# Nanobody against the thioesterase YigI: working page

The target was YigI, a bacterial medium/long-chain acyl-CoA thioesterase. The binder was a nanobody, numbered here sequentially along the chain. A structure prediction model produced both the structures and the binding outcomes on this page; nothing was measured.

Target sequence: MKLSLPFLEHIGAELVSLSPEEAVLMIDVRDYHLQHLGYVHGGVISSLADNTGWYAVVANLPEDRTSVTIEIKVNYLKPAERGELVAKGKVLKMGKRVAFAVVEVWQGSELVAYATGTYAVLEFRSS

Starting design: QVQLVESGGGLVQPGGSLRLSCVDSRSKQIYPLANWYRQAPGKERELVAALDLARPPEYADSVKGRFTISRDNAKNTVYLQMRDLKPEDTAVYYCNLGLNPYNPDAPWGQGTQVTVSS

A model of the two together, with the target as the first chain:
Amino acid sequence: MKLSLPFLEHIGAELVSLSPEEAVLMIDVRDYHLQHLGYVHGGVISSLADNTGWYAVVANLPEDRTSVTIEIKVNYLKPAERGELVAKGKVLKMGKRVAFAVVEVWQGSELVAYATGTYAVLEFRSS
Amino acid sequence: QVQLVESGGGLVQPGGSLRLSCVDSRSKQIYPLANWYRQAPGKERELVAALDLARPPEYADSVKGRFTISRDNAKNTVYLQMRDLKPEDTAVYYCNLGLNPYNPDAPWGQGTQVTVSS
């Protein structure tokens, strides 16, 4: 058996590294990631950022907890192009029921987006 | 390079319990996917339990209700709690840790022997 997140698999996102201090994901951008002007679609960047924040949060949770996104806010700072996008996520505040994470999205040496996310901390349900 | 170390095996009577441990001796990397396999003499290695950050644990039918996979991130350790052990559980047990589906699994460790005497 293997980790399977169908949406991340669909957009080609991969986990590069994971620790309590940082989650790193990447996408190798293809044509189907692009919007009408030939730049990376903002939805791709927001999806990458959201999931990177999620990994950062769950890396800091006990095994009987999980998380879902309450809010993600993304500032798109520069257009991104074909090639590799790298997202780096960190938890800034871990509460009992809510966690706050920040995510940077890089293309090469350029910061192309910055995100803040609020995540609910939940117990796994048996029902 | 990942170096997996399994421990906690031993000789136990039917109905007994053991807790197996798995650590990556060379990394502090959290692995979202953690699995336990076992291999009895003359048989192929079979998946026993799987733990995934995104989903609840999954178990082989033969051990469901008796075995529990878990982890302790503070100790960077994955466990297999085995209860109500039966002679057919006799095998070498191996752990396997995964980051994502595109990375090859680490080389297998030596495993830990579990023997249930009838």
């Amino acid at each position: 058996m293997k980790l399977s997140l169908p949406f991340l698999e669909h957009i080609g996102a991969e986990l590069v590294s994971l620790s309590p201090e940082e989650a790193v994901l990447m996408i190798d951008v293809r044509d189907y990631h692009l919007q009408h002007l030939g730049y990376v679609h903002g939805g791709v960047i927001s999806s990458l950022a959201d999931n990177t924040g999620w990994y950062a949060v769950v890396a800091n949770l006990p095994e009987d907890r999980t998380s879902v996104t309450i809010e993600i806010k993304v500032n798109y700072l520069k257009p991104a192009e074909r090639g590799e996008l790298v997202a780096k996520g960190k938890v800034l505040k871990m509460g009992k029921r809510v966690a706050f994470a920040v995510v940077e999205v890089w293309q090469g040496s350029e910061l192309v987006a910055y995100a803040t996310g609020t995540y609910a901390v939940l117990e796994f349900r048996s029902s | 390079q990942v170096q997996l170390v399994e421990s906690g095996g031993g000789l136990v009577q039917p109905g007994g319990s053991l807790r197996l441990s798995c650590v990556d001796s060379r990394s502090k990397q959290i692995y979202p996917l953690a699995n336990w396999y076992r291999q009895a003499p003359g048989k192929e290695r079979e998946l026993v339990a799987a733990l995934d950050l995104a989903r609840p644990p999954e178990y082989a039918d033969s051990v469901k209700g008796r075995f529990t996979i878990s982890r302790d991130n503070a100790k960077n350790t994955v466990y297999l709690q085995m209860r109500d052990l039966k002679p057919e559980d006799t095998a070498v047990y191996y752990c396997n840790l995964g980051l994502n589906p595109y990375n090859p699994d680490a080389p297998w460790g030596q495993g830990t022997q579990v023997t249930v005497s009838s």

In the starting model, CDR1 lay along the target strand Glu14–Ser19. The binder's Gln29 and Ile30 hydrogen-bonded to the backbone of the target's Leu18, and Pro32 packed on Leu15, Leu18 and Tyr55. CDR2 reached the target's helix through Leu53, on Val58, while Pro56 lay on Phe124. In CDR3, Leu99 and Asn100 met Leu15, and Tyr102 met Glu14. The target's Met1 sat against the binder's Leu33, Leu47, Ala50 and Glu58.

Each step below was compared with the working design, meaning the best design at that point.

## 1. Position 101, CDR3

The substitution was tyrosine in place of Pro101. For binding to the target, it was predicted to be beneficial, and it entered the working design. Pro101 had only brushed the target's Leu3, and Tyr101 made an equally light contact with Met1. Nearby, the binder's Leu33 gained packing on Leu3, while Tyr102 lost its packing on Glu14. These modest changes do not really explain the gain.

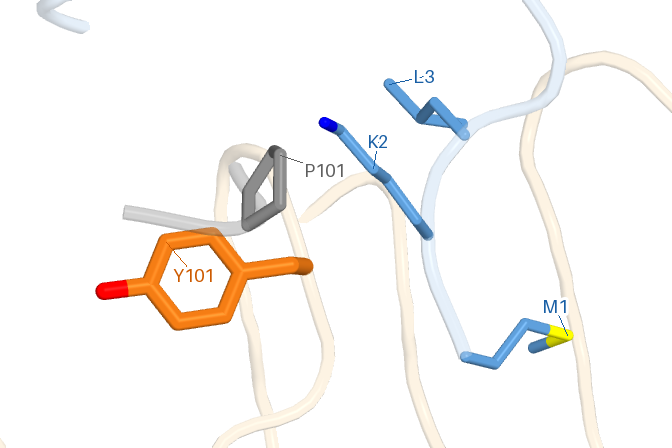
Tyrosine (orange) in place of the binder's Pro101 (gray), with the target's Met1, Lys2 and Leu3 in blue. Each close-up shows one of several predicted models, with close polar atoms joined by dashes; the text goes by what most predictions agree on, which may be fewer bonds.

## 2. Position 29, CDR1

The substitution was threonine in place of Gln29. The predicted affinity of this variant came out even with the working design, which stayed as it was. Gln29 had packed on the target's Ser17 and used its side chain to hydrogen-bond to the backbone of Leu18. Thr29 gave up the packing but kept the hydrogen bond, which may be why little changed. The binder's Leu99 also picked up contact with Val16.

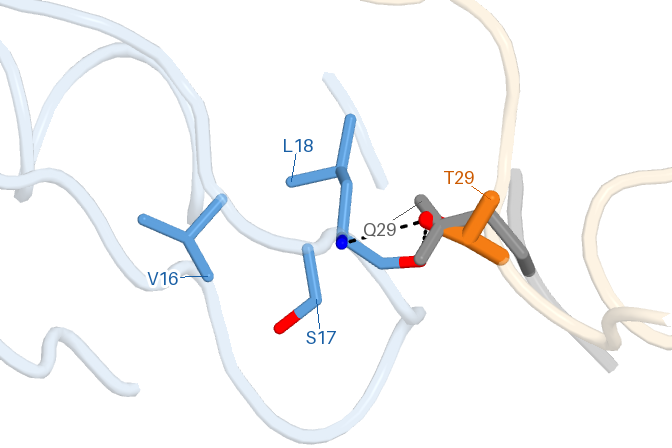
Threonine in place of the binder's Gln29, near the target's Val16, Ser17 and Leu18.

## 3. Position 99, CDR3

The substitution was tyrosine in place of Leu99. Against the working design it was predicted to lose on binding by a large margin, and it was not kept. Both side chains packed on the target's Leu15, so the key contact survived on paper. The neighboring Asn100, however, lost its packing on Leu15, while Ile30 gained Ala59. A plausible reading is that the bulkier, more polar tyrosine suited this spot less well than leucine.

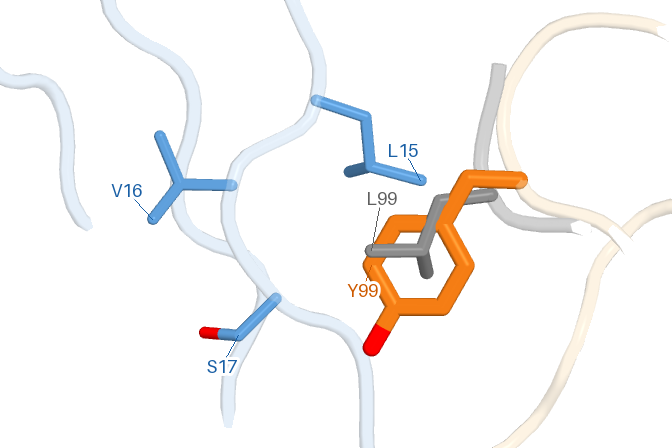
Tyrosine in place of the binder's Leu99, near the target's Leu15, Val16 and Ser17.

## 4. Position 53, CDR2

The substitution was tryptophan in place of Leu53. With it, the complex was predicted to form less readily, and the working design was left unchanged. Leu53 had packed on the target's Tyr55; Trp53 spread over Leu18, Tyr55, Val58 and Ala59. Meanwhile the binder's Pro56 lost its packing on Phe124. More contact did not mean a better prediction here, perhaps because so large a side chain was costly to fit.

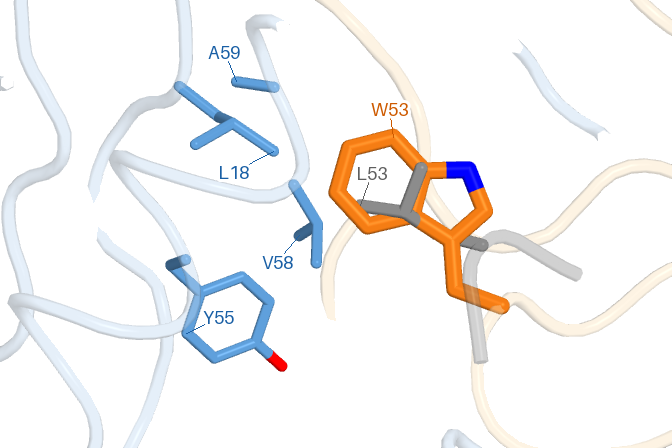
Tryptophan in place of the binder's Leu53, near the target's Leu18, Tyr55, Val58 and Ala59.

## 5. Position 101 again, CDR3

The substitution was phenylalanine in place of Tyr101. The binder was predicted to perform like the working design, which kept its tyrosine. Tyr101 had made only slight contact with the target's Met1, whereas Phe101 packed on Lys2. The two residues share an aromatic ring and differ by a hydroxyl, so the hydroxyl probably contributed little in this pose.

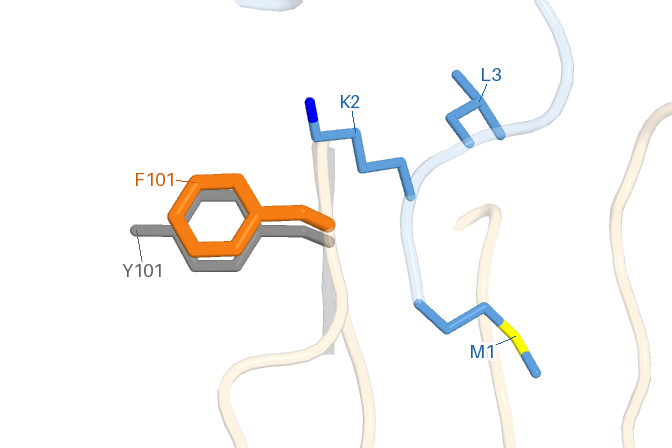
Phenylalanine in place of the binder's Tyr101, near the target's Met1, Lys2 and Leu3.

## 6. Positions 35, 52 and 99

Three substitutions were made together: glycine in place of Asn35 (CDR1), serine in place of Asp52 (CDR2) and arginine in place of Leu99 (CDR3). The resulting complex was predicted to be less stable, and none was carried forward. Gly35 kept a faint contact with the target's Met1, and Ser52 packed on Leu3. Arg99 still packed on Leu15 and added a side-chain hydrogen bond to the backbone of Val16, but Asn100 lost its packing on Leu15. Pro32 gained Tyr55. Arginine's charge may have fitted poorly where leucine had been, though the test cannot separate the three.

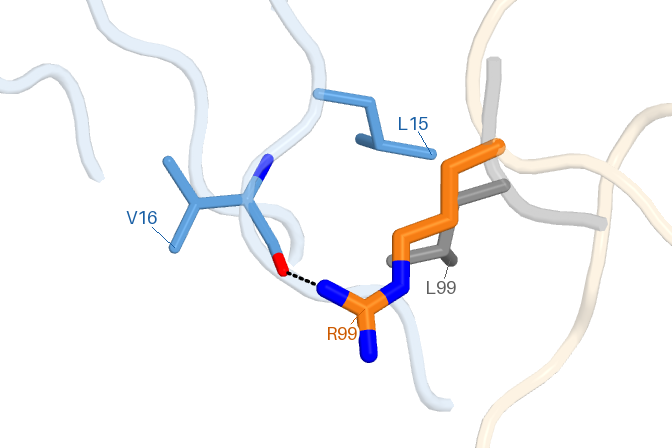
Arginine in place of the binder's Leu99, near the target's Leu15 and Val16.

## 7. Positions 33, 53 and 56

This step combined tyrosine in place of Leu33 (CDR1), arginine in place of Leu53 and isoleucine in place of Pro56 (both CDR2). For binding to the target, the set was predicted to be strongly harmful, and the working design stood. Before the change, Leu33 had packed on the target's Leu3, Leu53 on Tyr55 and Pro56 on Phe124. The model could not place the new binder reliably, so there were no new contacts to interpret and no way to assign blame.

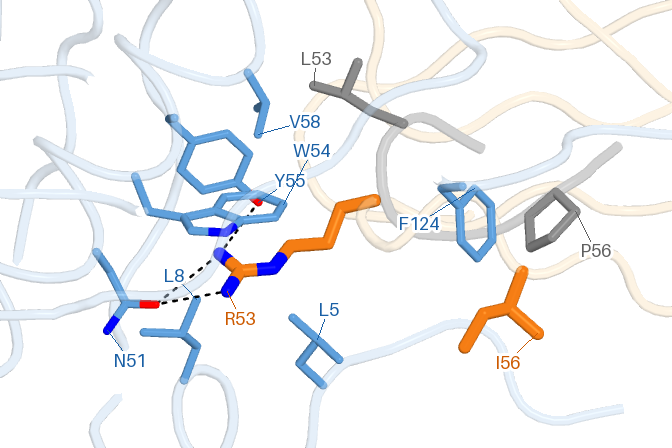
Arginine in place of the binder's Leu53 and isoleucine in place of Pro56, with the target's Leu5, Leu8, Asn51, Trp54, Tyr55, Val58 and Phe124.

## 8. Position 100, CDR3

The substitution was aspartate in place of Asn100. The predicted affinity of this variant came out behind the working design, which was retained. Asn100 had packed on the target's Glu14 and Leu15, with a side-chain hydrogen bond to the backbone of Leu15. Asp100 lost all of these and made only a backbone-to-backbone hydrogen bond with Leu3. Losing the side-chain hydrogen bond is a likely part of the cost.

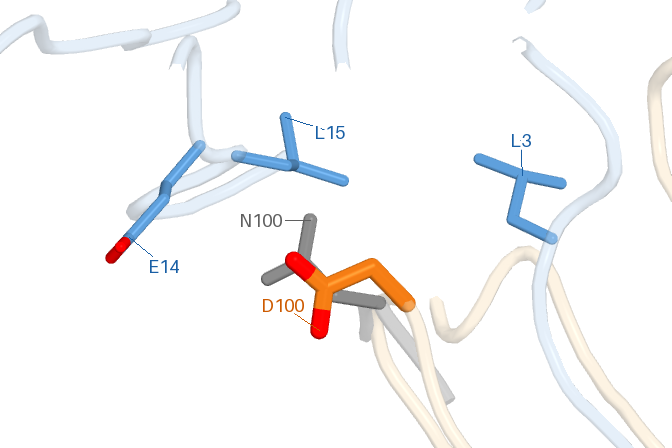
Aspartate in place of the binder's Asn100, near the target's Leu3, Glu14 and Leu15.

## 9. Position 102, CDR3

The substitution was proline in place of Tyr102. Against the working design it was predicted to tie on binding, so Tyr102 stayed. Tyr102 had packed on the target's Met1 and shared a backbone-to-backbone hydrogen bond with it. Pro102 retained only a light touch on Met1. The lost contacts were apparently not worth much in this pose.

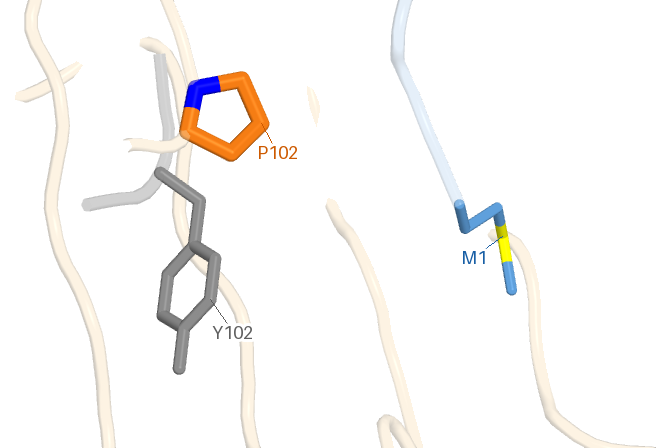
Proline in place of the binder's Tyr102, near the target's Met1.

## 10. Position 53 again, CDR2

The substitution was phenylalanine in place of Leu53. The complex was predicted to form as readily as before, and the working design kept leucine. Phe53 extended the old contact with the target's Tyr55 to Leu18, Trp54, Val58 and Ala59, and the binder's Pro32 gained Leu18. This greasy patch seemed to accept a medium-sized aromatic ring, but the added contact brought no predicted advantage.

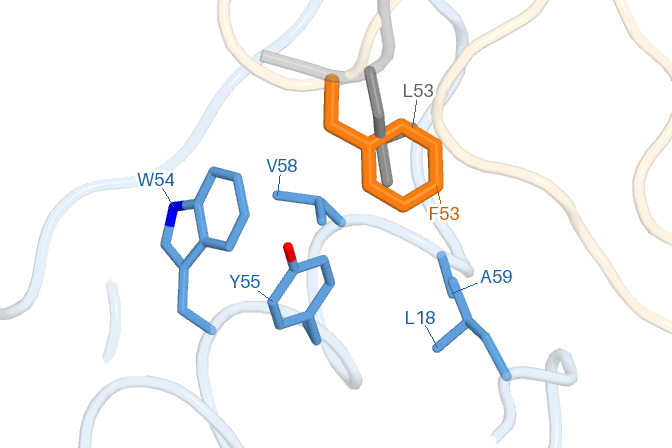
Phenylalanine in place of the binder's Leu53, near the target's Leu18, Trp54, Tyr55, Val58 and Ala59.

## 11. Position 56, CDR2

The substitution was alanine in place of Pro56. The binder was predicted to perform like the working design, which was not altered. Pro56 had packed on the target's Phe124, and the smaller Ala56 only grazed it. This edge contact therefore probably added little.

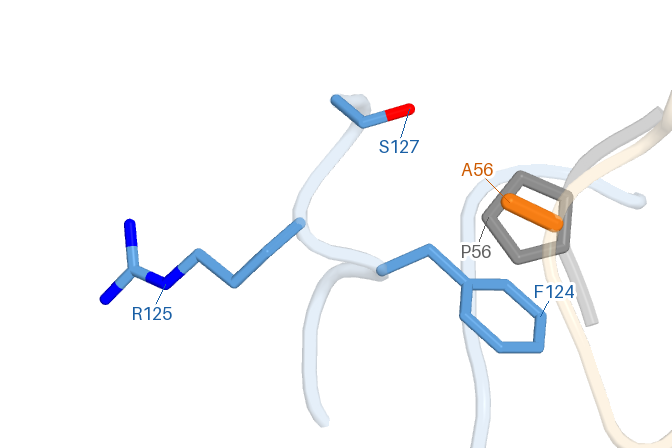
Alanine in place of the binder's Pro56, near the target's Phe124, Arg125 and Ser127.

## 12. Position 100 again, CDR3

The substitution was leucine in place of Asn100. The complex was predicted to be less stable, and asparagine was kept. Leu100 packed on the target's Leu5 and Glu14 but lost both the packing on Leu15 and the hydrogen bond to its backbone. Gains elsewhere, Ile30 on Ala59 and Pro32 on Leu18 and Tyr55, did not rescue it. As with aspartate, the missing side-chain hydrogen bond is a reasonable suspect.

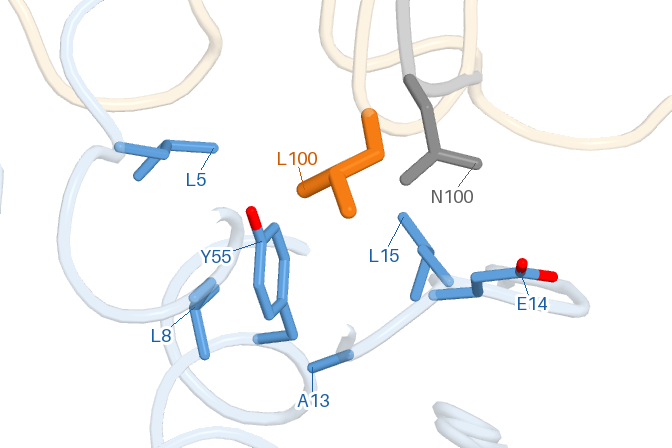
Leucine in place of the binder's Asn100, near the target's Leu5, Leu8, Ala13, Glu14, Leu15 and Tyr55.

## 13. Positions 30, 35 and 99

This step combined glutamine in place of Ile30, arginine in place of Asn35 (both CDR1) and phenylalanine in place of Leu99 (CDR3). For binding to the target, the set was predicted to be strongly harmful, and it was dropped. Ile30 had packed on the target's Leu18, Ser19 and Pro20 and paired with Leu18 through the backbone; Asn35 had touched Met1 lightly, and Leu99 had packed on Leu15. The new binder's placement was too uncertain to show which change mattered.

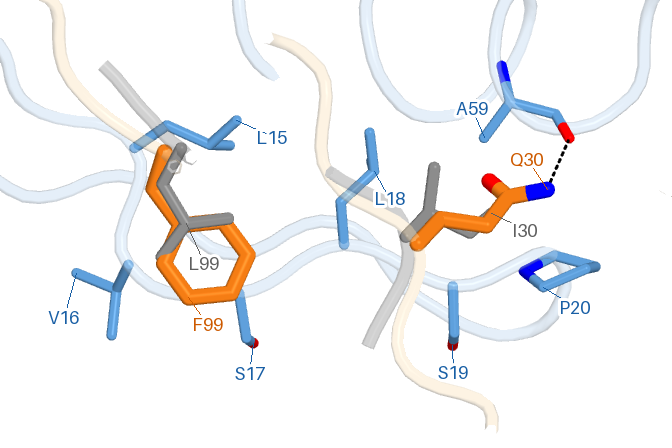
Glutamine in place of the binder's Ile30 and phenylalanine in place of Leu99, near the target's Leu15 to Pro20 and Ala59.

## 14. Position 99 again, CDR3

The substitution was alanine in place of Leu99. The predicted affinity of this variant came out behind the working design, which kept leucine. Ala99 had no lasting contact with the target, probably because it was too small to replace leucine's packing on Leu15. Next to it, Asn100 lost its packing on Glu14 and its hydrogen bond to the Leu15 backbone. Leu51 gained contact with Glu63.

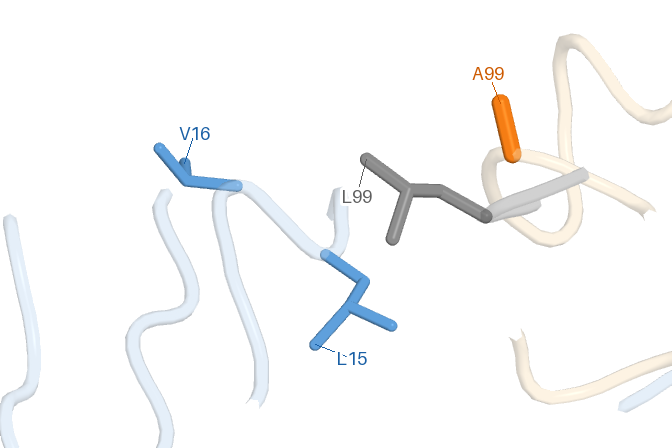
Alanine in place of the binder's Leu99, near the target's Leu15 and Val16.

## 15. Positions 52, 53 and 104

Three substitutions were made together: phenylalanine in place of Asp52, isoleucine in place of Leu53 (both CDR2) and glutamate in place of Pro104 (CDR3). Against the working design, the set was predicted to win on binding, and all three were carried forward. Asp52 had barely met the target's Leu3 and Ser4, whereas Phe52 packed on Leu3, Leu5 and Trp54. Ile53 exchanged Tyr55 for Val58, and position 104 had no steady contact before or after. The binder also shifted: Pro32 gained Tyr55, and Ala54 gained Val58 and a hydrogen bond from its backbone to Thr66. Replacing a charge with a greasy ring at position 52 may have helped, but the three were not tested apart.

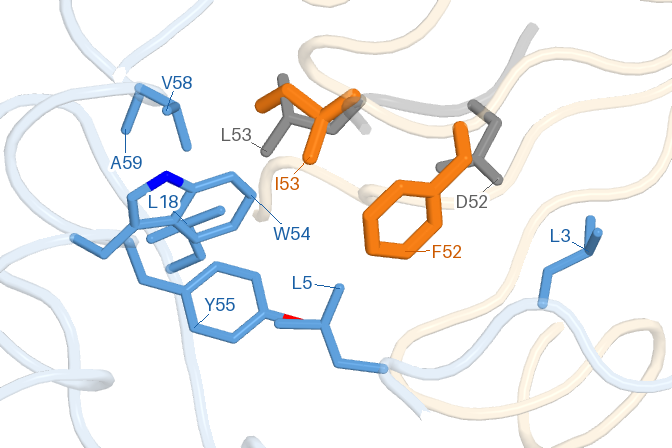
Phenylalanine in place of the binder's Asp52 and isoleucine in place of Leu53, near the target's Leu3, Leu5, Leu18, Trp54, Tyr55, Val58 and Ala59.

## 16. Positions 53, 55 and 101

This step combined methionine in place of Ile53, glycine in place of Arg55 (both CDR2) and methionine in place of Tyr101 (CDR3). The complex was predicted to form less readily, and the working design remained. Met53 held the target's Val58 and added Leu18. Met101 held Lys2 and added Leu3 and Ser4. Gly55 kept only a slight touch on Phe124, where Arg55 had also brushed Leu3, Ser4 and Leu5. The contacts do not account for the loss.

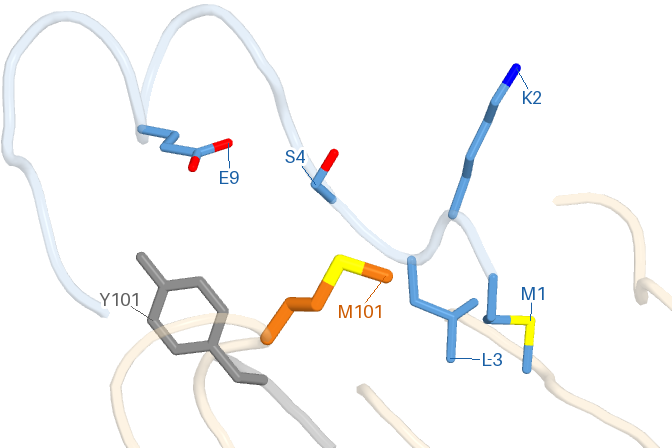
Methionine in place of the binder's Tyr101, near the target's Met1, Lys2, Leu3, Ser4 and Glu9.

## 17. Position 99 once more, CDR3

The substitution was aspartate in place of Leu99. The binder was predicted to underperform the working design, so leucine remained. Asp99 left the target's Leu15 and packed on Lys2, a move its negative charge may have favored. The pose shifted with it: Gln29 lost its hydrogen bond to the Leu18 backbone, Pro32 exchanged Tyr55 for Leu3, and Phe52 lost Leu5. Leu33 gained Met1 and Lys2.

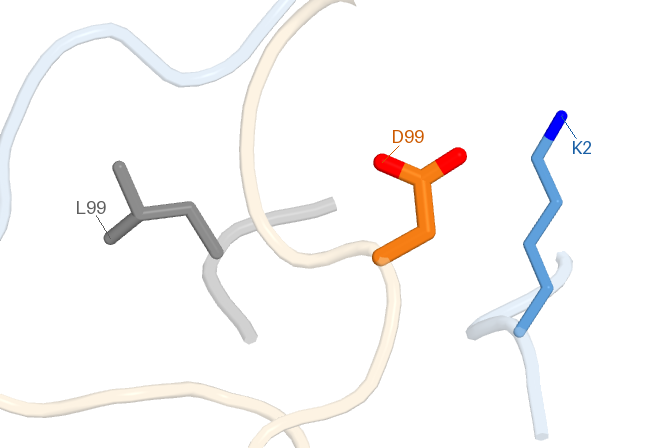
Aspartate in place of the binder's Leu99, with the old binder laid onto the new pose and the target's Lys2 shown.

## 18. Position 98, CDR3

The substitution was histidine in place of Gly98. The complex was predicted to be more stable, and histidine joined the working design. Gly98 had made no steady contact; His98 lightly touched the target's Met1 and Leu3. Leu33 gained Met1 and Lys2, and Pro32 exchanged Tyr55 for Leu3, while Phe52 lost Leu3 and Leu5. With gains and losses so mixed, the contacts give no clear reason for the improvement.

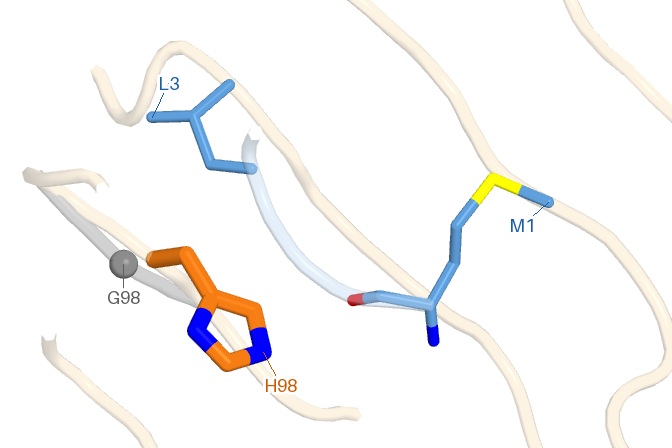
Histidine in place of the binder's Gly98, near the target's Met1 and Leu3.

## The final design

The best design overall was the one from step 18. It carried Phe52, Ile53, His98, Tyr101 and Glu104, and was predicted to bind far better than the start.

Final design: QVQLVESGGGLVQPGGSLRLSCVDSRSKQIYPLANWYRQAPGKERELVAALFIARPPEYADSVKGRFTISRDNAKNTVYLQMRDLKPEDTAVYYCNLHLNYYNEDAPWGQGTQVTVSS

In its confident final model, Tyr101 packed on the target's Leu5, Leu8 and Glu9, and its side chain hydrogen-bonded to the backbone of Ala13. Glu104 formed a salt bridge with Lys2. Phe52 now packed on Met1.

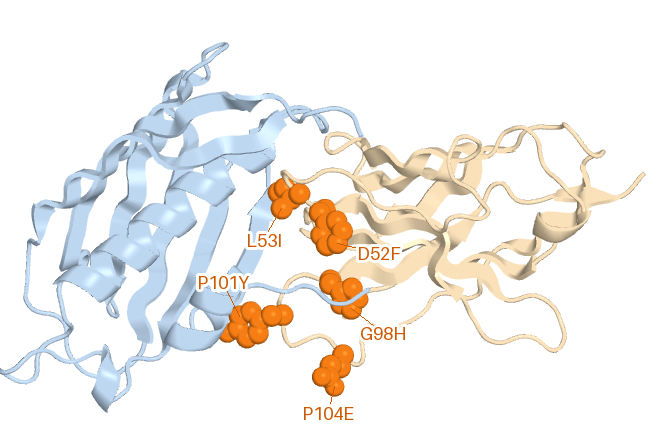
The whole final complex, with the target in pale blue, the binder in pale orange and the side chains that differ from the start as orange spheres.

## What this target wants from a binder

The predictions favor leucine at position 99, packed on the target's Leu15. Alanine, aspartate and tyrosine each did worse alone, and arginine and phenylalanine appeared only in losing combinations. Next to it, position 100 favors asparagine, whose side chain can hydrogen-bond to the Leu15 backbone; aspartate and leucine both lost that bond and ranked lower.

Position 101 favors an aromatic side chain over the original proline. Phenylalanine matched tyrosine in an earlier pose, before the final model's hydrogen bond to Ala13 appeared, so the value of the hydroxyl there is untested. Histidine is favored over glycine at position 98, for reasons the contacts leave open.

Against the target's helix, position 53 suits a greasy side chain of moderate size: leucine and phenylalanine tied, and tryptophan was worse. Isoleucine there, phenylalanine at 52 and glutamate at 104 came as a winning set, so their separate merits are unknown. Positions 29, 56 and 102 tolerated the single changes tried, at least in the pose of the time.

The predictions advise against putting charge or extra bulk at position 99, giving up Asn100's hydrogen bond, or counting contacts as a substitute for fit. Ile30 and Leu33 make broad contacts in the final model, but they were changed only within failed combinations, so keeping them is a cautious choice rather than a proven need.